# Editing a minibinder against YjaB

A tryptophan sits on a helix of YjaB, a putative N-acetyltransferase from Oscillospiraceae, at a site built from helices, strands and loops. Our 63-residue minibinder meets this site with two helices and a C-terminal tail. Nothing here is measured: the structures and all effects on binding are computed.

Target: MIKPYTPDCQDRVMAIWLESTVQGHPFLPRAYWEKNFPVVRDQYLPSAETTLYVEDGKILGFLSLIDGTFIGALFVDPAHQGKGVGRALVEDAKGRYPQLTLAVYAQNTGAIGFYQRMGFQVVTEQPNEDSGLPELLMAWQREN

Starting binder: GFEEVMEILRKYGKNAHVFKILIGAFSKEEVEELIEIMAKMPEFAEVLENYEKIKDLPDGLPA

In silico complex, binder last:
């Protein structure tokens, strides 16, 4: 089910990233994400700690940690959403680290609701330095 | 403010991406001033070193 990323998975992970981020961010144009595709592929993904959700030999989603505890990406193939893939990936990360942080656009209310159900809290809000749109820093900390 | 940024880093982890997010509303001058303050504090040495590696990267990974 949950497996570590390997470089031969790059094309599939990048495809999930692009289609899922476009779907989750209708308030930004697809071209915004396409412009950033090479940086995600060539700089973020190789340096991240990425885990995959695999079912029947198919990668259905992934989670990337940057510098240990920052969730830089959590994306689920749009065709397989609502099946607990995102929850499984987040619970796996919680098993590995005692606290986690992430950023999510304020307009992505679905993602905010998901993370709140997963025990994350809103810490602060600030404009995203690139898009200018409101962005939330969210955090989860293991109790006791 | 500057103190809020430092307190959030202390509480939720000294991560360069968190720092980059928190200073999103700051002017270039304010960022430089905050970095000068933090550079005198050993607890922030690693986050500042890592920030230098990522500061010019575009936003590519909002969750």
């Amino acid at each position: 089910m949950i497996k570590p990323y390997t470089p031969d998975c790059q094309d599939r992970v990048m495809a999930i990233w692009l289609e899922s981020t476009v779907q989750g961010h209708p308030f930004l144009p697809r071209a915004y994400w396409e412009k950033n595709f090479p940086v995600v592929r060539d700089q973020y993904l190789p340096s991240a700690e990425t885990t995959l959700y695999v079912e029947d030999g198919k990668i259905l989603g992934f989670l990337s940690l940057i510098d240990g505890t920052f969730i830089g990406a959590l994306f689920v193939d749009p065709a397989h959403q609502g099946k607990g893939v995102g929850r499984a990936l987040v619970e796996d990360a919680k098993g590995r680290y005692p606290q986690l942080t992430l950023a999510v656009y304020a307009q992505n209310t679905g993602a905010i609701g998901f993370y709140q159900r997963m025990g994350f809290q809103v810490v602060t809000e600030q404009p995203n330095e690139d898009s200018g749109l409101p962005e939330l820093l969210m955090a989860w900390q293991r109790e006791n | 403010g500057f103190e809020e940024v430092m307190e959030i880093l202390r509480k939720y982890g000294k991560n360069a991406h968190v720092f980059k997010i928190l200073i999103g509303a700051f002017s270039k001058e304010e960022v430089e001033e905050l970095i000068e303050i933090m550079a005198k504090m050993p607890e922030f040495a690693e986050v500042l070193e890592n920030y230098e590696k990522i500061k010019d990267l575009p936003d590519g990974l909002p969750a």

Each step edits the incumbent, the best binder so far, and is compared with it.

## Glutamate in place of Gly13

What does a side chain add in the loop after the first helix? Computed binding stays about level. Glycine only grazes target Gln99, while glutamate hydrogen-bonds to target Thr69. Exposed polar groups may do just as well with water, and the edit is dropped.

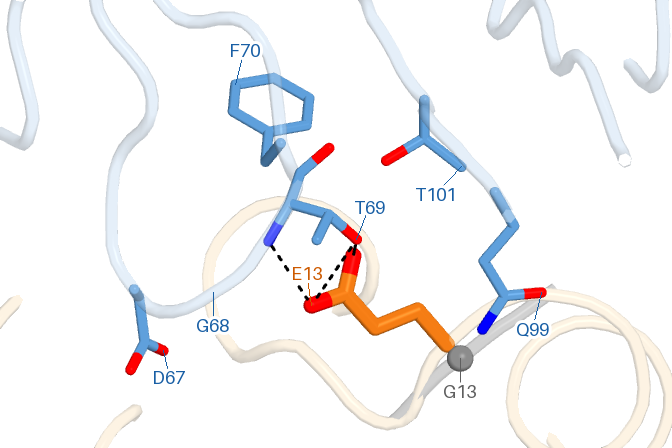
Glutamate in place of Gly13 near target Thr69 and Gln99, with the old residue gray, the new one orange and target residues blue. Only one of the repeated predictions is pictured each time, with dashes for its possible hydrogen bonds; a bond that most other predictions lack is treated as absent in the text.

## Leucine in place of Lys55

Can this loop trade a charge for a hydrophobic group? The predicted effect is negative. Lysine brushes target Glu129, and leucine finds no steady partner. The binder's second helix also loses packing on target Ala103 and Leu137, so the cost may be indirect.

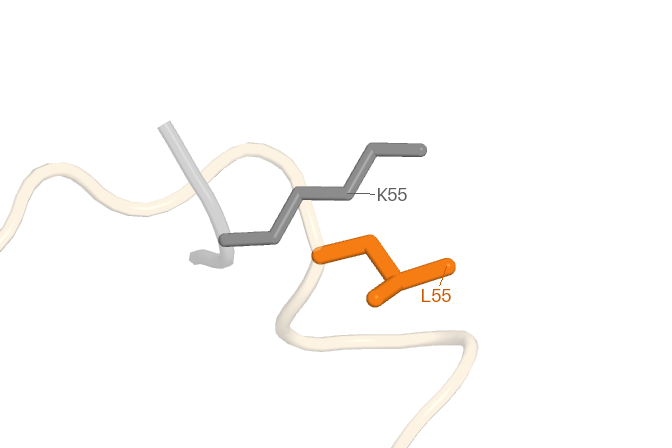
Leucine in place of Lys55, with no target residue close enough to draw.

## Serine in place of Gly24, lysine in place of Pro62

How do two polar loop residues fare? Computed binding goes up, and this becomes the incumbent. Where glycine hardly touches, serine hydrogen-bonds to the backbone of target Pro127 and packs on Glu129.

Lysine keeps proline's packing on target Trp33 and Tyr105 and adds a salt bridge to Glu135. It also forms a backbone hydrogen bond with target Gly72, plausibly using the amide hydrogen that proline lacks. Either edit, or both, could supply the gain.

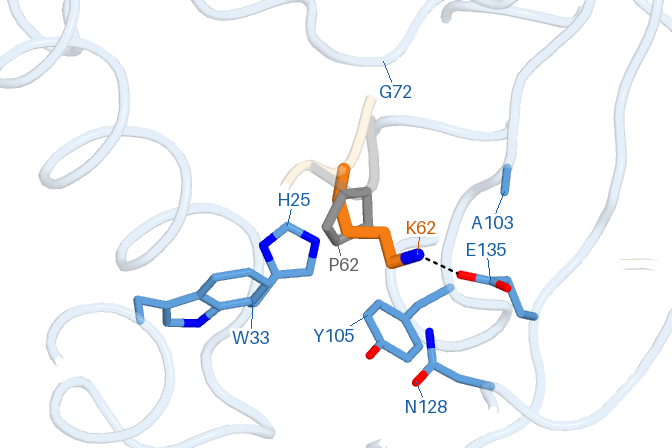
Lysine in place of Pro62 among target Trp33, Gly72, Tyr105 and Glu135.

## Serine in place of Lys20, isoleucine in place of Leu61

What comes of editing the second helix and tail together? The pair ranks worse. Serine gives up lysine's salt bridge to target Glu129. Isoleucine keeps leucine's contacts with target Val40, Tyr44 and Gly72 but loses Ala73. Either loss could be responsible.

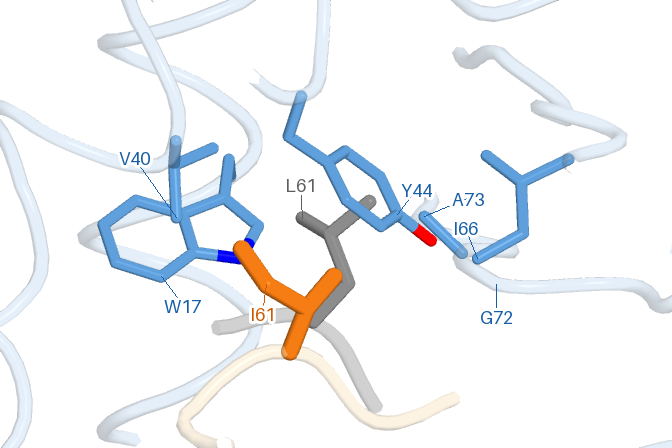
Isoleucine in place of Leu61 beside target Val40, Tyr44, Gly72 and Ala73.

## Glutamate in place of Leu61

Will this tail position take an acid? The predicted loss is large. Of leucine's target partners, glutamate keeps only Val40, losing Tyr44, Gly72 and Ala73. These largely nonpolar surroundings probably offer little compensation for taking a charge out of water.

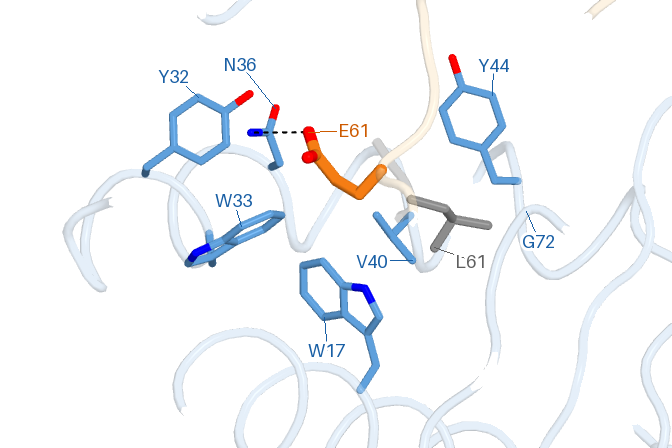
Glutamate in place of Leu61 near target Val40, Tyr44 and Gly72.

## Glutamate in place of Leu57

And an acid earlier in the tail? Computed binding goes down sharply. Leucine rests on target Tyr44, whereas glutamate leaves that ring and lies near target Asp67. Lost packing and repulsion between acids are both likely costs.

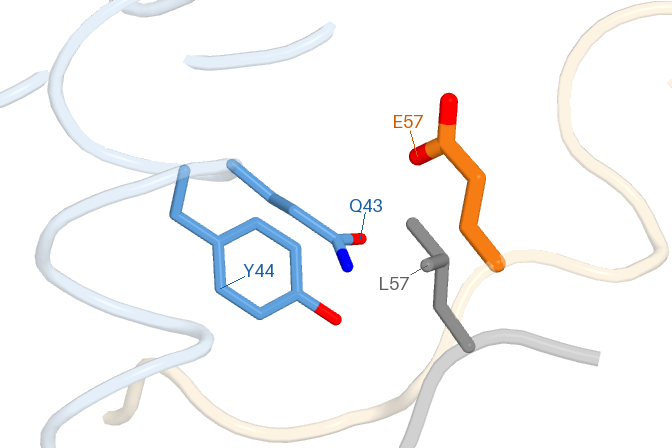
Glutamate in place of Leu57 beside target Gln43 and Tyr44.

## Valine in place of Ile21

Does one carbon matter on the second helix? The ranking barely moves, so isoleucine stays. Valine keeps the packing on target Phe70 and Gln126 and adds Ala103. Either branched hydrophobic residue seems to fit.

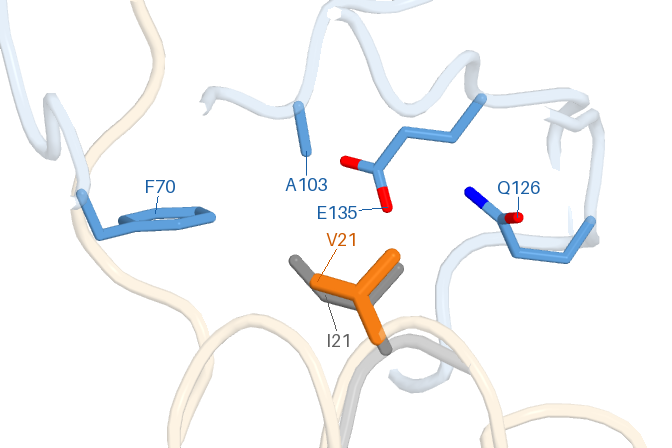
Valine in place of Ile21 near target Phe70, Ala103 and Gln126.

## Lysine in place of Asp59

What happens when this tail charge is reversed? The design ranks far worse. Aspartate lies close to target Asp130 and Glu135, yet hydrogen-bonds to Asn128 and, through its backbone, to Asn36 and Asp130. Lysine only packs on target Glu129, and the binder's first helix loses contacts with Gln141. A wider rearrangement may outweigh any relief from repulsion.

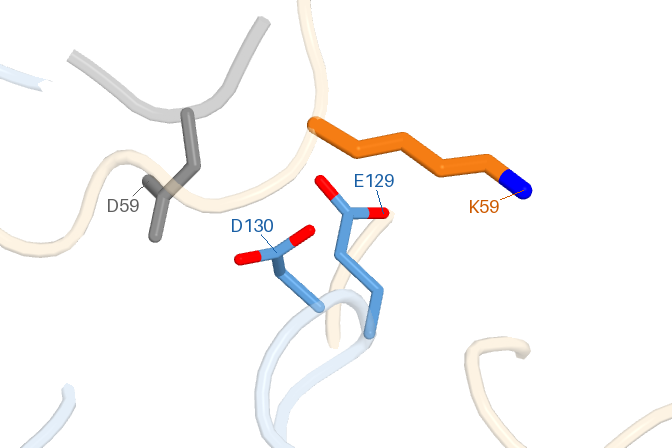
Lysine in place of Asp59 near target Glu129 and Asp130, with the old binder laid onto the new pose.

## Phenylalanine in place of Ser24, aspartate in place of Leu61

How do a ring and a short acid combine? The predicted effect is strongly negative. Phenylalanine packs on target Pro127 and Glu129 but cannot make serine's hydrogen bond. Aspartate loses leucine's packing, merely skimming target Tyr44 and Gly72. That echoes glutamate at position 61, though phenylalanine may share the blame.

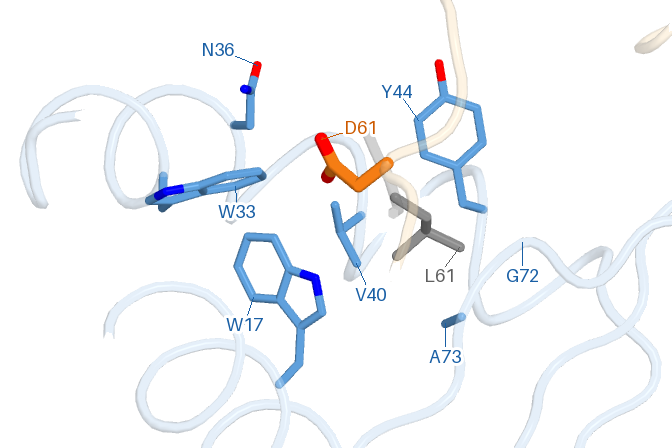
Aspartate in place of Leu61 near target Val40, Tyr44 and Gly72.

## Valine in place of Glu4

Does the start of the first helix need its acid? Predicted binding is essentially unchanged. Glutamate hardly reaches target Thr124 and valine has no steady contact, so little seems at stake. Glu4 stays.

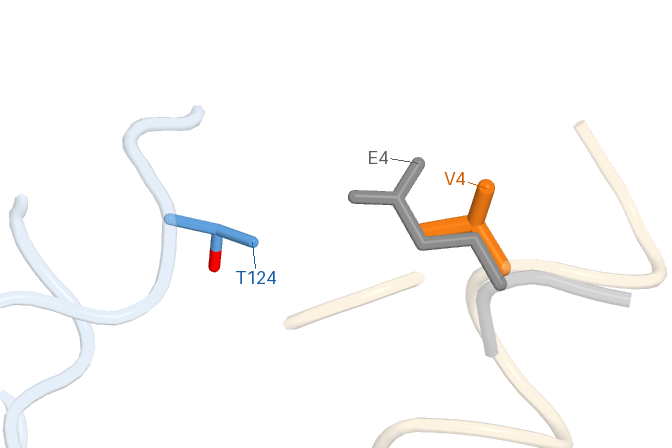
Valine in place of Glu4 near target Thr124.

## Lysine in place of Ile8

What about a charge one turn along? The result is a predicted loss. Isoleucine packs on target Val123, and lysine touches both Val123 and Thr124. The contacts alone do not explain the drop, though a compact hydrophobic group may suit this strand better.

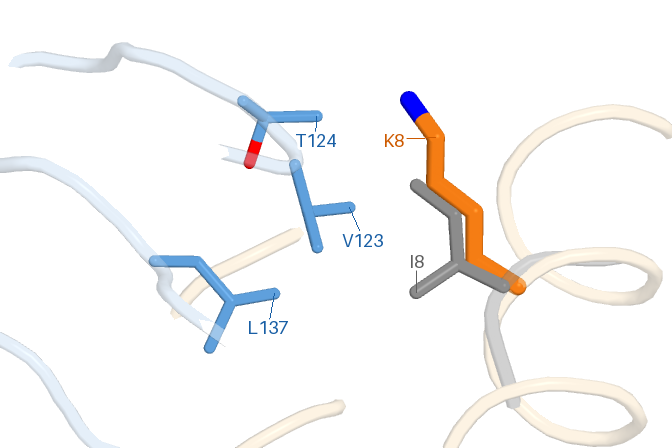
Lysine in place of Ile8 near target Val123, Thr124 and Leu137.

## Asparagine in place of Tyr12, tyrosine in place of Leu22

Can the first helix give up a ring while the second gains one? Computed binding goes far down. Tyr12 covers target Val123, Ala139 and Gln141, and its backbone bonds to Gln99. Asparagine instead touches target Thr101 and hydrogen-bonds to Gln141. At position 22, packing shifts from target Leu137 to Thr124. Both edits give up hydrophobic contacts, a plausible cause.

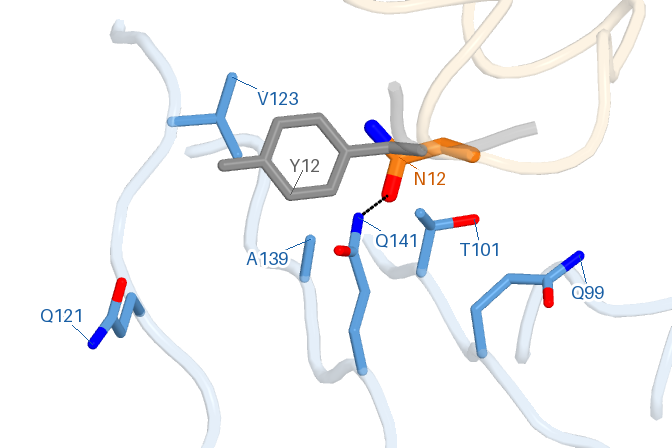
Asparagine in place of Tyr12 near target Thr101, Val123, Ala139 and Gln141.

## Arginine in place of Leu22, asparagine in place of Asp59

Does a more positive binder suit this site? This one ranks worse. Arginine trades leucine's contact with target Leu137 for Thr124. Asparagine removes the like-charge pairings and keeps a hydrogen bond to target Asn128, but loses the backbone bonds to Asn36 and Asp130. The two effects cannot be separated.

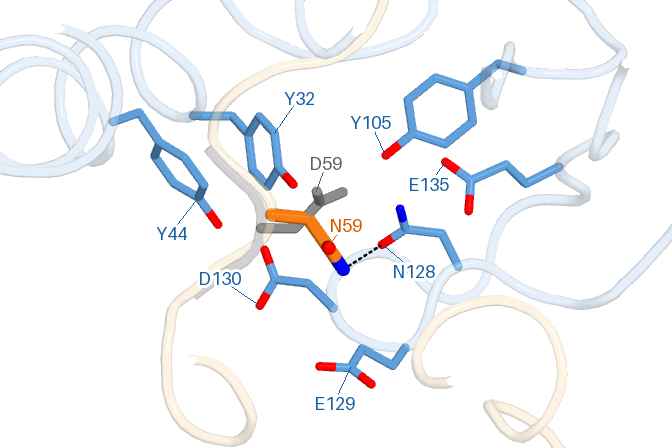
Asparagine in place of Asp59 near target Asn128, Asp130 and Glu135.

## Tyrosine in place of Asp59, leucine in place of Lys62

What if the tail sheds both charges? The predicted effect is about neutral, and the incumbent stays. Tyrosine makes only glancing contacts where aspartate has hydrogen bonds. Leucine keeps target Trp33 but loses Tyr105, the Gly72 bond and the Glu135 salt bridge. The contacts do not explain the tie, but neither charge appears indispensable when both go together.

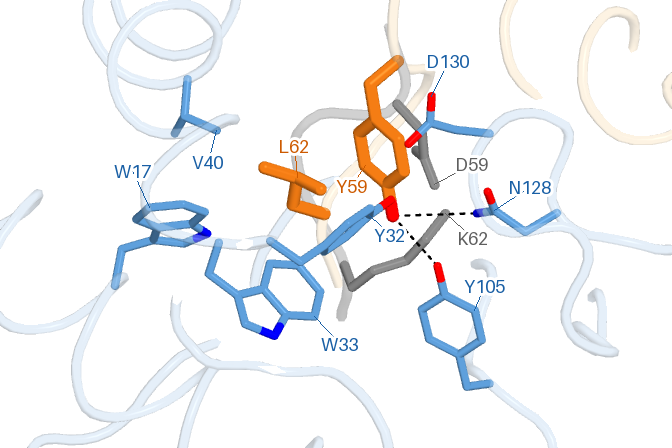
Tyrosine in place of Asp59 and leucine in place of Lys62, near target Trp33, Tyr105, Asn128 and Asp130.

## Valine in place of Gly60

Is there room for a side chain in the middle of the tail? There is a predicted gain, making this the new incumbent. Glycine only brushes its neighbors, while valine packs on target Tyr32, Asn36 and Tyr44, probably filling unused space. The binder's Leu61 also shifts, leaving target Val40 and Ala73 and now touching Ile66 and Phe70.

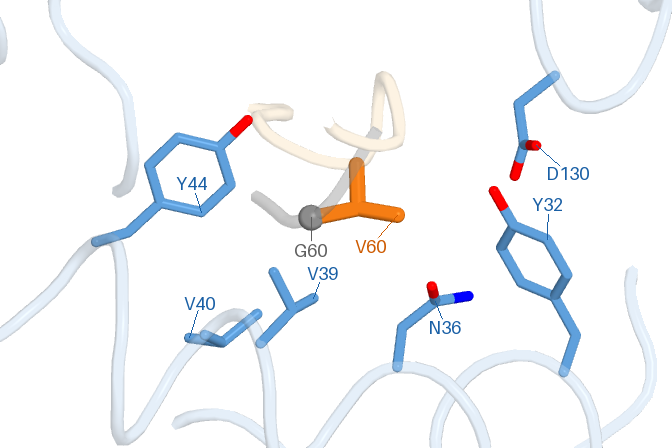
Valine in place of Gly60 among target Tyr32, Asn36 and Tyr44.

## Lysine in place of Val60

How does a long, charged residue do in the same spot? Computed binding goes down. Lysine keeps target Asn36 and gains a salt bridge to Asp130, but loses valine's packing on Tyr32 and Tyr44. Those rings seem worth more than the ion pair.

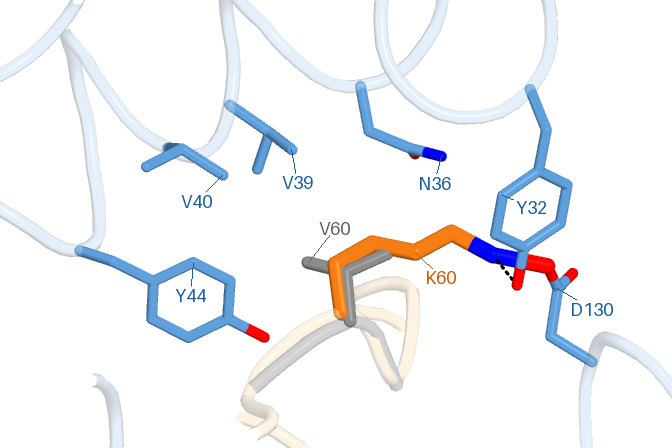
Lysine in place of Val60 near target Tyr32, Asn36, Tyr44 and Asp130.

## Arginine in place of Glu4

Does longer reach matter on the first helix? The design ranks about the same and is set aside. Glutamate grazes target Thr124, while arginine hydrogen-bonds to the backbone of Val123. As with valine, this position looks peripheral.

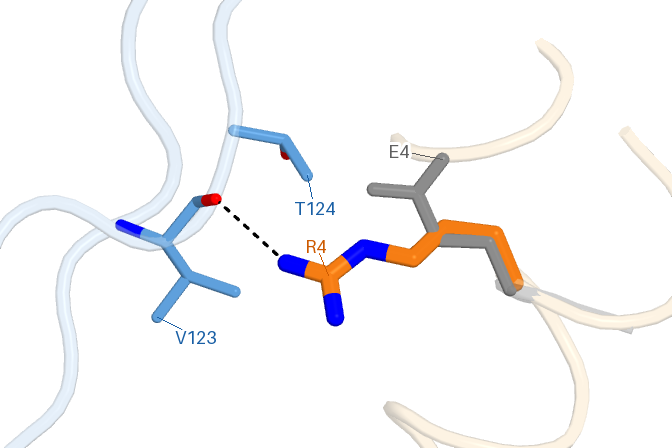
Arginine in place of Glu4 near target Val123 and Thr124.

## Asparagine in place of Leu22, histidine in place of Leu61

Can polar residues stand in for these leucines? The predicted effect is negative. Asparagine hydrogen-bonds to target Thr124 but loses Leu137. Histidine scarcely touches target Gly72 and gives up Tyr44, Ile66 and Phe70. Lost hydrophobic packing at either position could explain it.

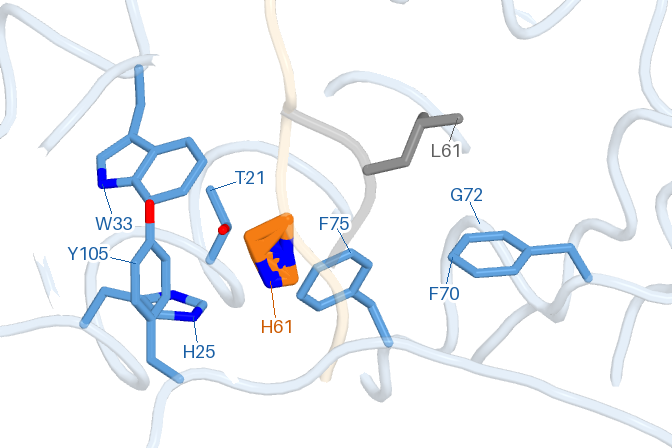
Histidine in place of Leu61 near target Trp33, Phe70 and Gly72.

## What this target wants

The best design carries serine in place of Gly24, valine in place of Gly60 and lysine in place of Pro62. It ranks far better than the start, with a confidently predicted interface.

Final binder: GFEEVMEILRKYGKNAHVFKILISAFSKEEVEELIEIMAKMPEFAEVLENYEKIKDLPDVLKA

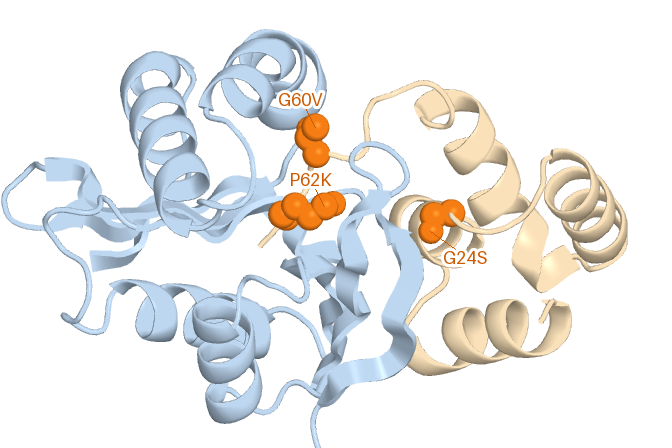
The final complex, with the target pale blue, the binder pale orange and the changed side chains as orange spheres.

The predictions favor a tail with leucine at 57 and 61 and valine at 60, all against target Tyr44. These positions have the clearest evidence, since a charge at any one of them lowers computed binding. Ser24 and Lys62 are favored as a pair, bonding to target Pro127, Gly72 and Glu135.

On the binder's helices, the predictions favor isoleucine at 8 against target Val123, and isoleucine or valine at 21 against Phe70. Tyr12, Leu22 and the salt-bridging Lys20 look worth keeping, though each is edited only alongside another residue. Positions 4 and 13 tolerate the edits tried.

The predictions argue against leucine at 55, against lysine at 59 despite the acids nearby, and above all against trading the tail's hydrophobic packing for charge.